Mutational analysis of a minibinder against an iron-containing alcohol dehydrogenase

The target was an iron-containing alcohol dehydrogenase from Gammaproteobacteria, possibly a single domain of the protein.

Target sequence: GYVHSMAHQLGGVYDLAHGLCNAILLAEVSHFNAKQVPERFVDIAKAMGIDTAAMTQEQAVNAALEAIDGLSAAVGTKQRLADLGVTEDKLAFMAQNALNDACSLTNPRKASLEEIVAIFKARM

Starting binder sequence: GDDDDDDELDEDEIAEIISDILEGLIRILIYFINGNDDGDDDDDDEELIKIFRRLYKRMKRTLKKMNN

The two are predicted to dock like this:
């Protein structure tokens, strides 16, 4: 999906560690994907031990996304891509290459070039 | 004998454990969110959910130790 294809670009262009890039991108890409596959985020909420029986789908999805946001924060870092040396002049290049990456074929919600750029910008 | 073996991990060791758990959790999350297009076996998904729950609980307990 887009977490991996975008992380490949950050690693290739800026030599950033793949696991770090996954952790930085996961929350924003998850918020993007939840609009297409909310049922999968309900399953994630259940796997996290959240009692969804009295929740609407929207409530359960939001609980899962909040827990995912918390997972990133739990390592004591909300690192910004700009602080790691990422520059805006490369974002469109990386976004296009991410869309061309075979890993993008499995992403449940298809993004335009502009949407991938926006995901990168949200983490700058 | 039965003894308590969660004896004296230093701060660096706890941080490494949390990093390993987090990496595993992120990989499982990416798998579940992306889904698999190739008519996958549901039994594998159930096993991954069990692993995720165990790792997530362990991560939360370990984080409480760091904050104390």
């Amino acid at each position: 999906g887009y977490v991996h294809s975008m992380a490949h670009q950050l690693g290739g262009v800026y030599d950033l560690a793949h696991g770090l890039c996954n952790a930085i991108l996961l929350a924003e890409v998850s918020h993007f994907n939840a609009k297409q596959v909310p049922e999968r985020f309900v399953d994630i909420a259940k796997a996290m031990g959240i009692d969804t029986a009295a929740m609407t789908q929207e409530q359960a999805v939001n609980a899962a996304l909040e827990a995912i946001d918390g997972l990133s924060a739990a390592v004591g870092t909300k690192q910004r891509l700009a602080d790691l040396g990422v520059t805006e002049d490369k974002l469109a290049f990386m976004a296009q290459n991410a869309l061309n990456d075979a890993c993008s074929l499995t992403n449940p919600r298809k993004a335009s070039l502009e949407e991938i750029v926006a995901i990168f910008k949200a983490r700058m | 004998g039965d003894d308590d073996d969660d004896d004296e991990l230093d701060e660096d060791e706890i941080a490494e454990i949390i990093s390993d758990i987090l990496e595993g959790l992120i990989r499982i999350l990416i798998y579940f969110i992306n889904g698999n297009d190739d008519g996958d076996d549901d039994d594998d998904d159930e096993e991954l959910i069990k692993i995720f729950r165990r790792l997530y609980k362990r991560m939360k307990r370990t984080l409480k130790k760091m904050n104390n």

All structures and binding effects described here were predicted by computation, and none is an experimental finding.

1. The first candidate carried L25K, in the binder's first helix, where Leu25 only grazed target Leu71. Given this mutation, binding was expected to be poorer than that of the starting design, which remained the reference (the best design so far). The candidate could not be placed reliably on the target. Lysine probably brought a charge to the edge of a hydrophobic surface, where it would be costly to shield from water.

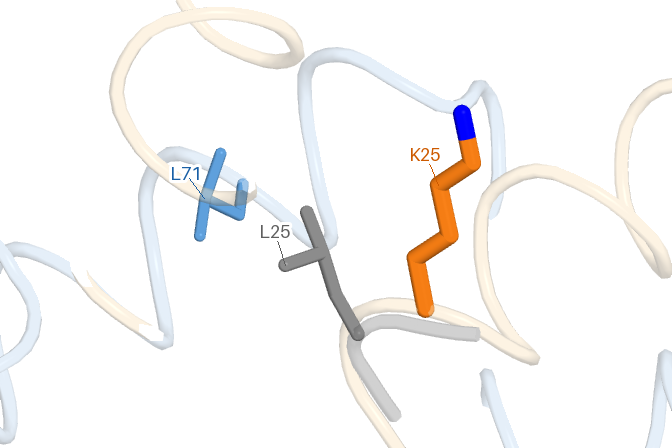
L25K beside target Leu71, with the old side chain in gray, the new one in orange and target residues in blue. Throughout, dashed lines are the polar contacts of just the one model drawn; the description keeps to bonds found in a majority of the models.

2. I30V and F52Y were introduced together. Ile30, in the first helix, lay against target Val3 and His4, while Phe52, in the second, rested on target Ala47 and Met48. The pair was predicted to bind less tightly than the reference and was not kept. No dependable binding arrangement emerged. Valine may have left a gap, or the tyrosine hydroxyl may have lacked a partner on a nonpolar patch, but the two effects could not be separated.

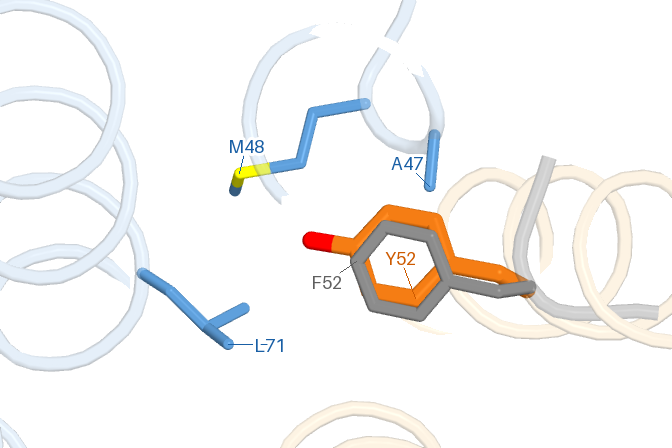
F52Y with target Ala47, Met48 and Leu71.

3. L63V shortened a side chain late in the second helix that had contacted target Ala74. On balance, predicted binding was unaffected, and the reference was retained. Val63 only just reached Ala74. Since weakening this contact cost nothing apparent, it was probably a peripheral part of the interface.

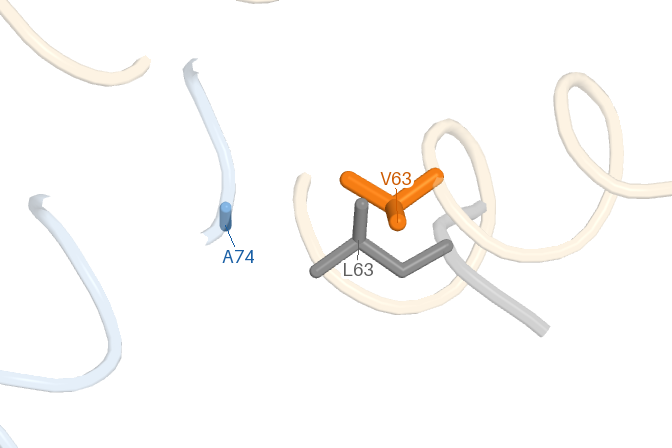
L63V next to target Ala74.

4. R53P replaced an arginine of the second helix that leaned on target Ala47. With proline there, the model expected diminished binding, so the mutation was dropped. The candidate's position on the target became uncertain. Proline lacks the amide hydrogen needed for helical hydrogen bonding, and it probably distorted the helix that presented binder Phe52 and Tyr56.

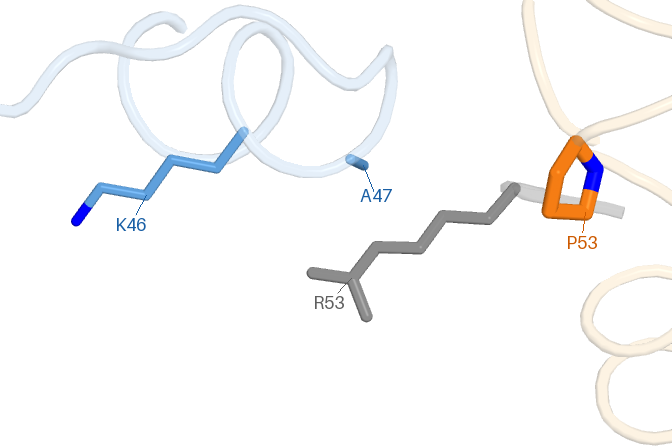
R53P, superimposed on the reference pose, near target Lys46 and Ala47.

5. L29Y and I33G altered neighboring turns of the first helix. Both original side chains met target Ile44, and Ile33 also contacted target Phe41 and formed a backbone hydrogen bond with target Arg40. This candidate was predicted to bind more loosely than the reference and was set aside. Its new contacts could not be established. Tyrosine may have crowded the leucine's site, while glycine removed a hydrophobic side chain and tends to loosen helices. Either could have accounted for the result.

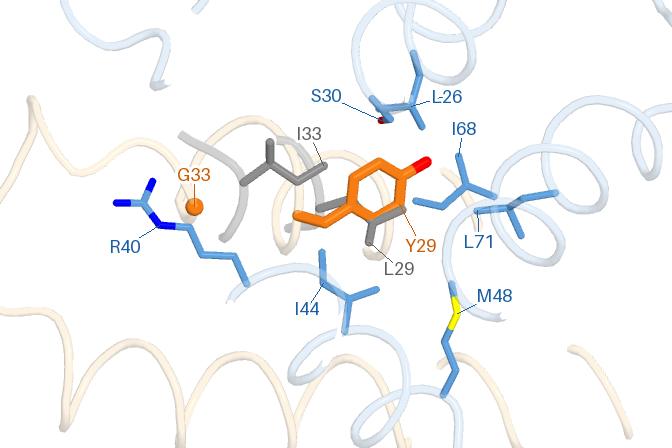
L29Y and I33G, overlaid on the reference pose, among target residues including Leu26, Arg40, Ile44 and Leu71.

6. I33R changed only the isoleucine that sat against target Phe41 and Ile44 and hydrogen-bonded through the backbone to target Arg40. The net result was poorer predicted binding, and the reference stood. The model found no convincing placement for the candidate. Arginine would have put a positive charge in a hydrophobic site beside another arginine. As with the preceding candidate, the result was consistent with a need for a substantial nonpolar side chain at position 33.

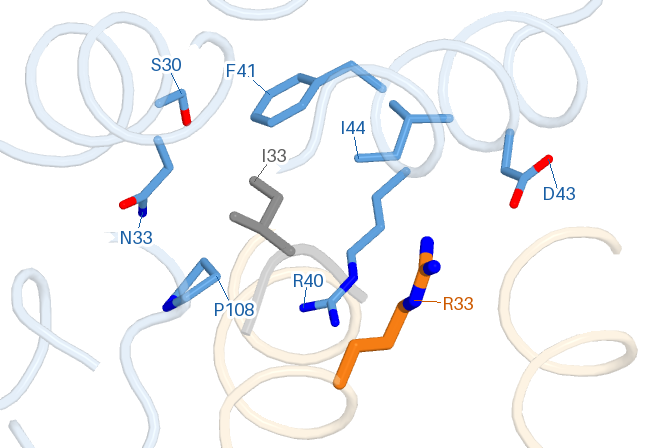
I33R, superimposed on the reference pose, with target residues including Asn33, Arg40, Phe41 and Ile44.

7. L25A and I26V trimmed adjacent residues of the first helix. Leu25 had brushed target Leu71, and Ile26 had been seated on target Asn22, Ala23 and Leu26. Given both mutations, binding was expected to be essentially unaltered, and neither was carried forward. Ala25 made no persistent contact, Val26 kept the isoleucine's partners, and binder Phe32 gained a contact with target Arg40. The tolerance of alanine suggested that the earlier difficulty with L25K arose from what lysine added rather than from the loss of leucine.

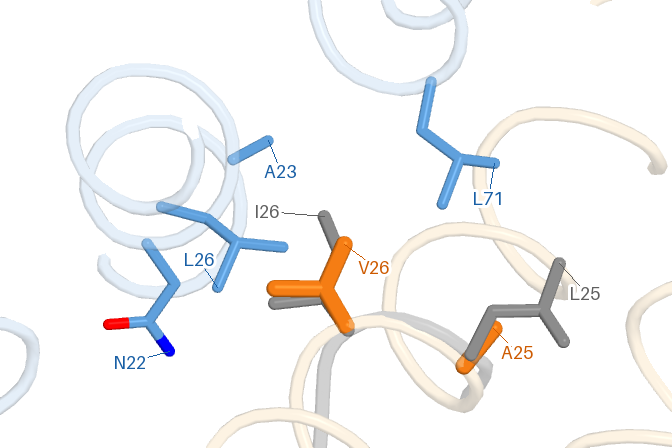
L25A and I26V with target Asn22, Ala23, Leu26 and Leu71.

8. R53A returned to the second-helix arginine that touched target Ala47. The candidate was predicted to bind more tightly and became the new reference. Ala53 still contacted Ala47, so the long side chain was unnecessary for that interaction. Alanine, unlike proline, supports a helix well, and the mutation may also have relieved crowding or charge repulsion near target Lys46. These explanations remained inferences, because the residue's contact partner did not change.

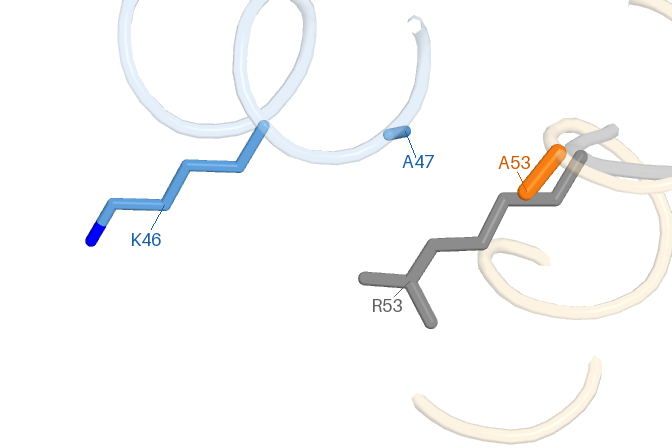
R53A near target Lys46 and Ala47.

9. Y56L exchanged an aromatic residue of the second helix, which lay on target Met48, for a smaller aliphatic one. Overall, predicted binding declined, and the R53A design remained the reference. Leu56 still reached Met48 and binder Asn34 gained a contact with target Thr106, but binder Ala53 lost its contact with target Ala47. The broad tyrosine ring may have seated the second helix in a way that leucine could not, despite sharing its partner.

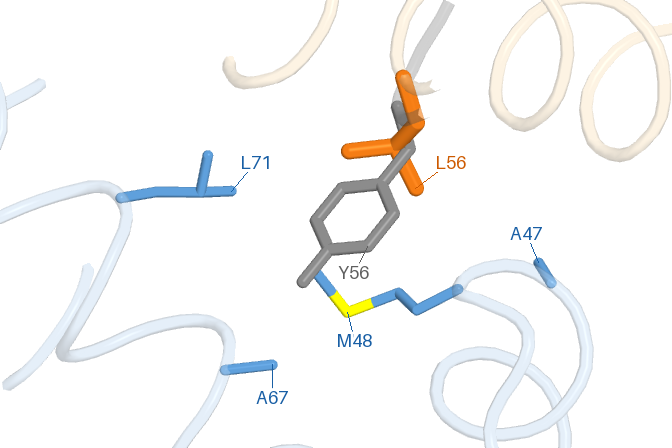
Y56L with target Ala47, Met48, Ala67 and Leu71.

10. F32Q and A53M affected both helices. In the reference, Phe32 made only glancing contact with target Arg40, and Ala53 sat against target Ala47. With these mutations the model expected greatly diminished binding, and both were discarded. No reliable complex was obtained. Glutamine removed hydrophobic surface near target Ile44, and methionine restored bulk where a small residue had been favored. Neither was tested alone, so their shares of the loss were unknown.

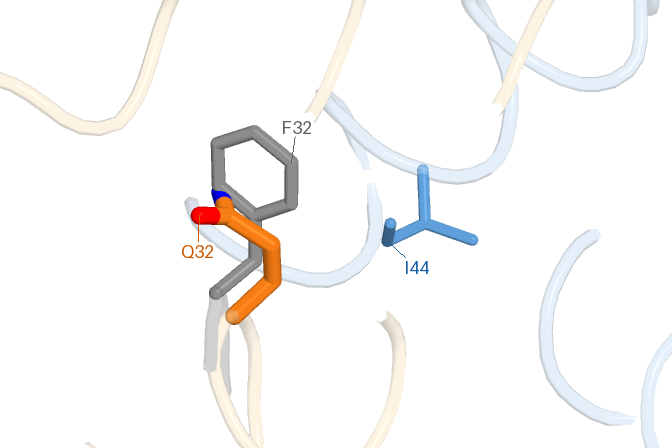
F32Q beside target Ile44.

11. L22I and L29N replaced two leucines of the first helix, which contacted target Val75 and Ile44, respectively. The candidate was predicted to bind far more loosely than the reference and was not retained. It adopted no well-defined position on the target. Asparagine seemed the more disruptive change, since it put a polar amide in a hydrophobic site and favors helices poorly. However, the branching of isoleucine close to the backbone could also have disturbed the fit at position 22.

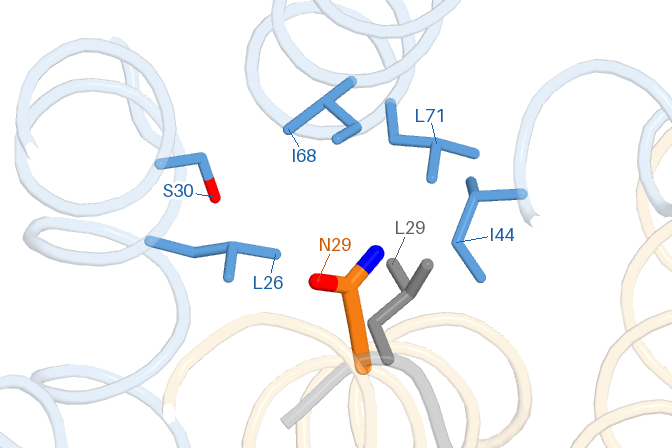
L29N among target Leu26, Ser30, Ile44, Ile68 and Leu71.

12. N34Y enlarged the residue at the end of the first helix, where Asn34 lightly touched target Gly1, Arg40, Thr106, Asn107 and Pro108. The outcome was poorer predicted binding, and the asparagine was kept. The contacts of Tyr34 could not be assigned with confidence. Light contact evidently need not mean spare room: the ring may have been too large for this enclosed position, or asparagine may have been better suited to ending the helix.

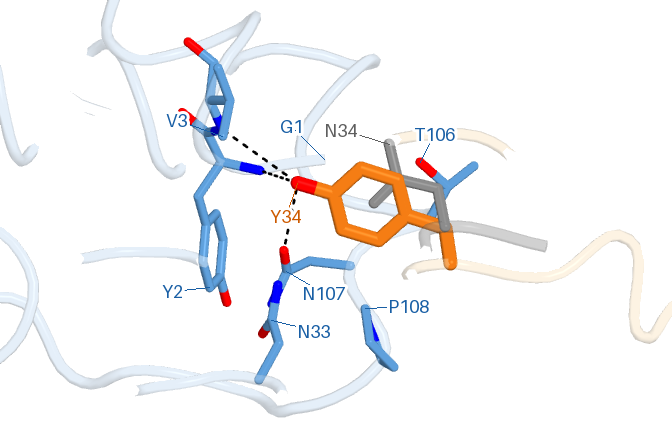
N34Y with target residues including Gly1, Thr106, Asn107 and Pro108.

13. I49D was made in the second helix, where Ile49 rested against target Asp43 and Ala47. Given this mutation, binding was expected to be much weaker, and the reference was unchanged. The model could no longer settle the binder on the target. Aspartate both removed a hydrophobic contact and placed a negative charge next to Asp43, a combination that plausibly explained the size of this single mutation's effect.

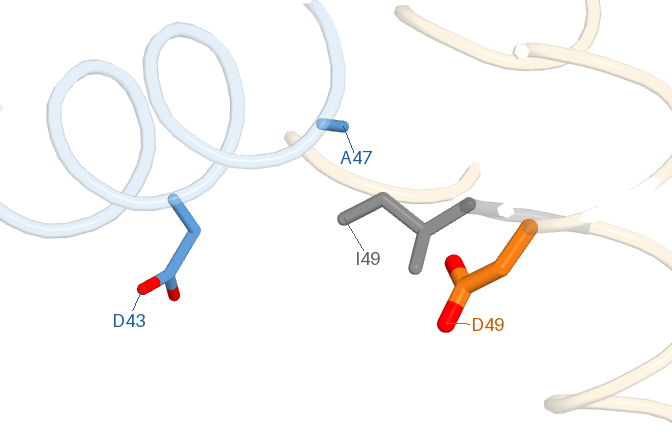
I49D next to target Asp43 and Ala47.

14. D37R reversed a charge in the acidic loop between the helices, at a position with no persistent target contact. The candidate was expected to bind more tightly and became the reference, now carrying R53A and D37R. Arg37 made no lasting contact either, but binder Ile26 gained a contact with target Asn22, binder Leu29 met target Leu26, and binder Phe32 formed a backbone hydrogen bond with target Arg40. The effect therefore appeared indirect. Reduced repulsion among the loop's many aspartates may have helped the first helix settle against the target.

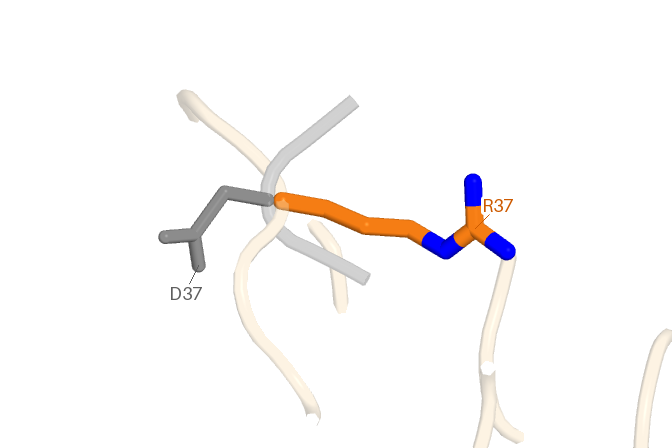
D37R, with no target residue close enough to be drawn.

15. F32L replaced a first-helix ring that by then contacted target Arg40, Asp43 and Ile44, with a backbone hydrogen bond to Arg40. On balance, predicted binding was about the same, and Phe32 was retained. Leu32 kept only the contact with Ile44, while binder Asn34 gained a backbone hydrogen bond to Arg40. Binder Leu29 lost its contact with target Leu26, and binder Ile49 lost those with target Ile44 and Ala47. A nonaromatic hydrophobic residue thus seemed sufficient here, perhaps because the new hydrogen bond offset some of the losses.

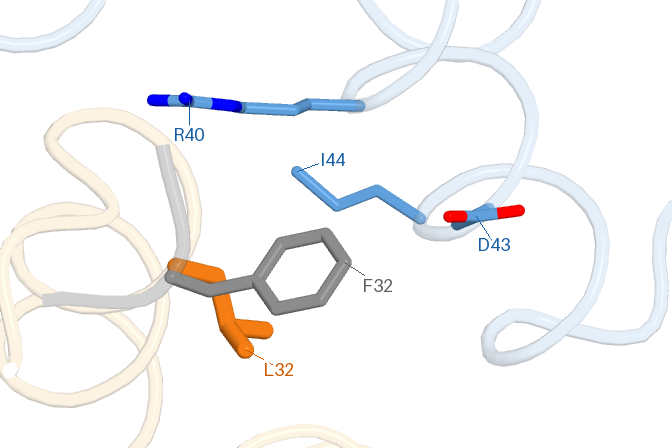
F32L with target Arg40, Asp43 and Ile44.

16. I18L and R27E changed two first-helix residues, neither of which touched the target consistently. With both present, the model expected improved binding, and this candidate became the reference. The new residues also made no steady contact, and binder Tyr56 and Met59 lost their contacts with target Leu71, so the contacts did not explain the gain. Leucine's greater helix propensity or the altered surface charge may have contributed, but neither mutation could be credited individually.

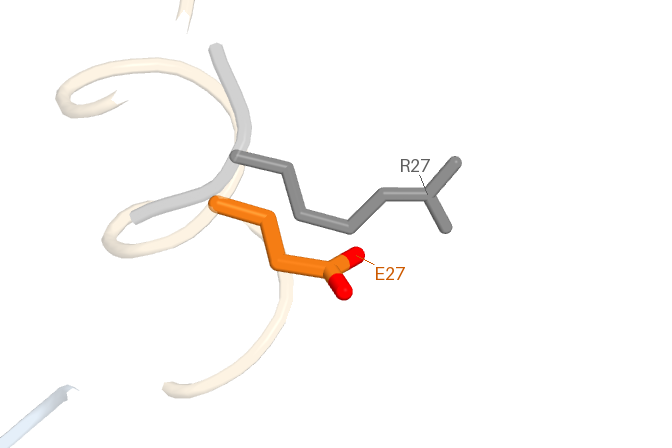
R27E, with no target residue near enough to be shown.

17. I26V and L29I were combined in the first helix. Ile26 contacted target Asn22, Ala23, Leu26 and Val75, and Leu29 contacted target Leu26 and Ile44. The candidate was predicted to bind more loosely than the reference and was not adopted. Val26 lost Ala23 and Val75, and Ile29 exchanged Ile44 for target Ile68. Binder Ile33 also lost Ile44 while gaining target Arg40, and binder Asn34 reached target Thr106. The withdrawal from Ile44 was a plausible cause. The earlier tolerance of I26V pointed toward L29I, although that test had used a different background.

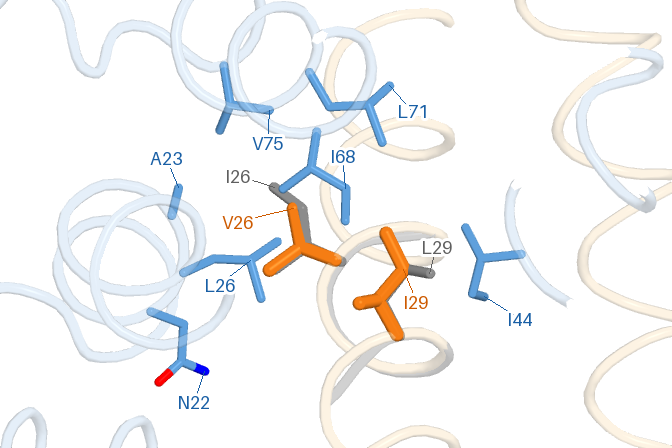
I26V and L29I with target residues including Asn22, Ala23, Leu26, Ile44, Ile68 and Val75.

The best design overall was candidate 16, which carried I18L, R27E, D37R and R53A. It was predicted to bind far better than the starting design, with a confidently modelled interface.

Final binder sequence: GDDDDDDELDEDEIAEILSDILEGLIEILIYFINGNRDGDDDDDDEELIKIFARLYKRMKRTLKKMNN

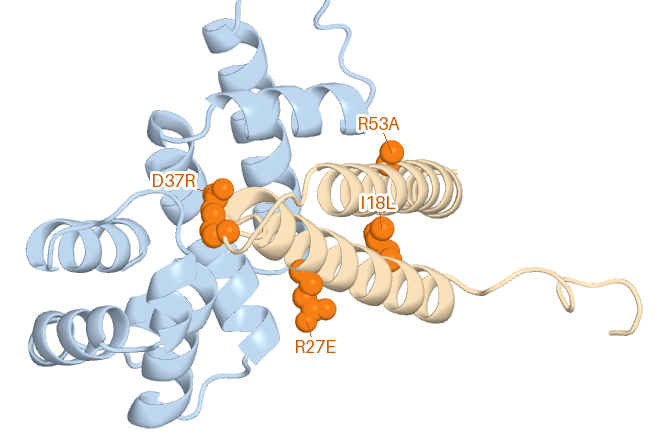
The final complex, with the target in pale blue, the binder in pale orange and side chains that differ from the start as orange spheres.

Taken together, the predictions favored a largely hydrophobic binding face spread over two helices. On the first, binder Leu29, Phe32 and Ile33 surrounded target Ile44. Leucine was preferred at 29 and a sizeable nonpolar residue at 33, whereas 32 accepted phenylalanine or leucine. Binder Leu22 and Ile26 extended the face over target Asn22, Ala23, Leu26, Ala74 and Val75, and binder Ile30 and Tyr31 met target His4. On the second helix, binder Ile49, Phe52, Ala53 and Tyr56 covered target Ala47 and Met48, with a hydrophobic residue favored at 49, a small one at 53 and tyrosine over leucine at 56. Target Arg40 supplied polar anchoring through a backbone hydrogen bond with binder Phe32 and a salt bridge with binder Asp45, whose importance was not tested.

The predictions disfavored lysine at binder position 25, arginine at 33, a bulky ring at 34, proline at 53 and, especially, aspartate at 49 beside target Asp43. Polar replacements at 29 and 32 also fared badly, though only in combination with other mutations. Smaller side chains were tolerated at 25 and 63. What the predictions favored overall was preserving the hydrophobic face, shortening residue 53, and adjusting positions outside the interface, such as 37 in the acidic loop.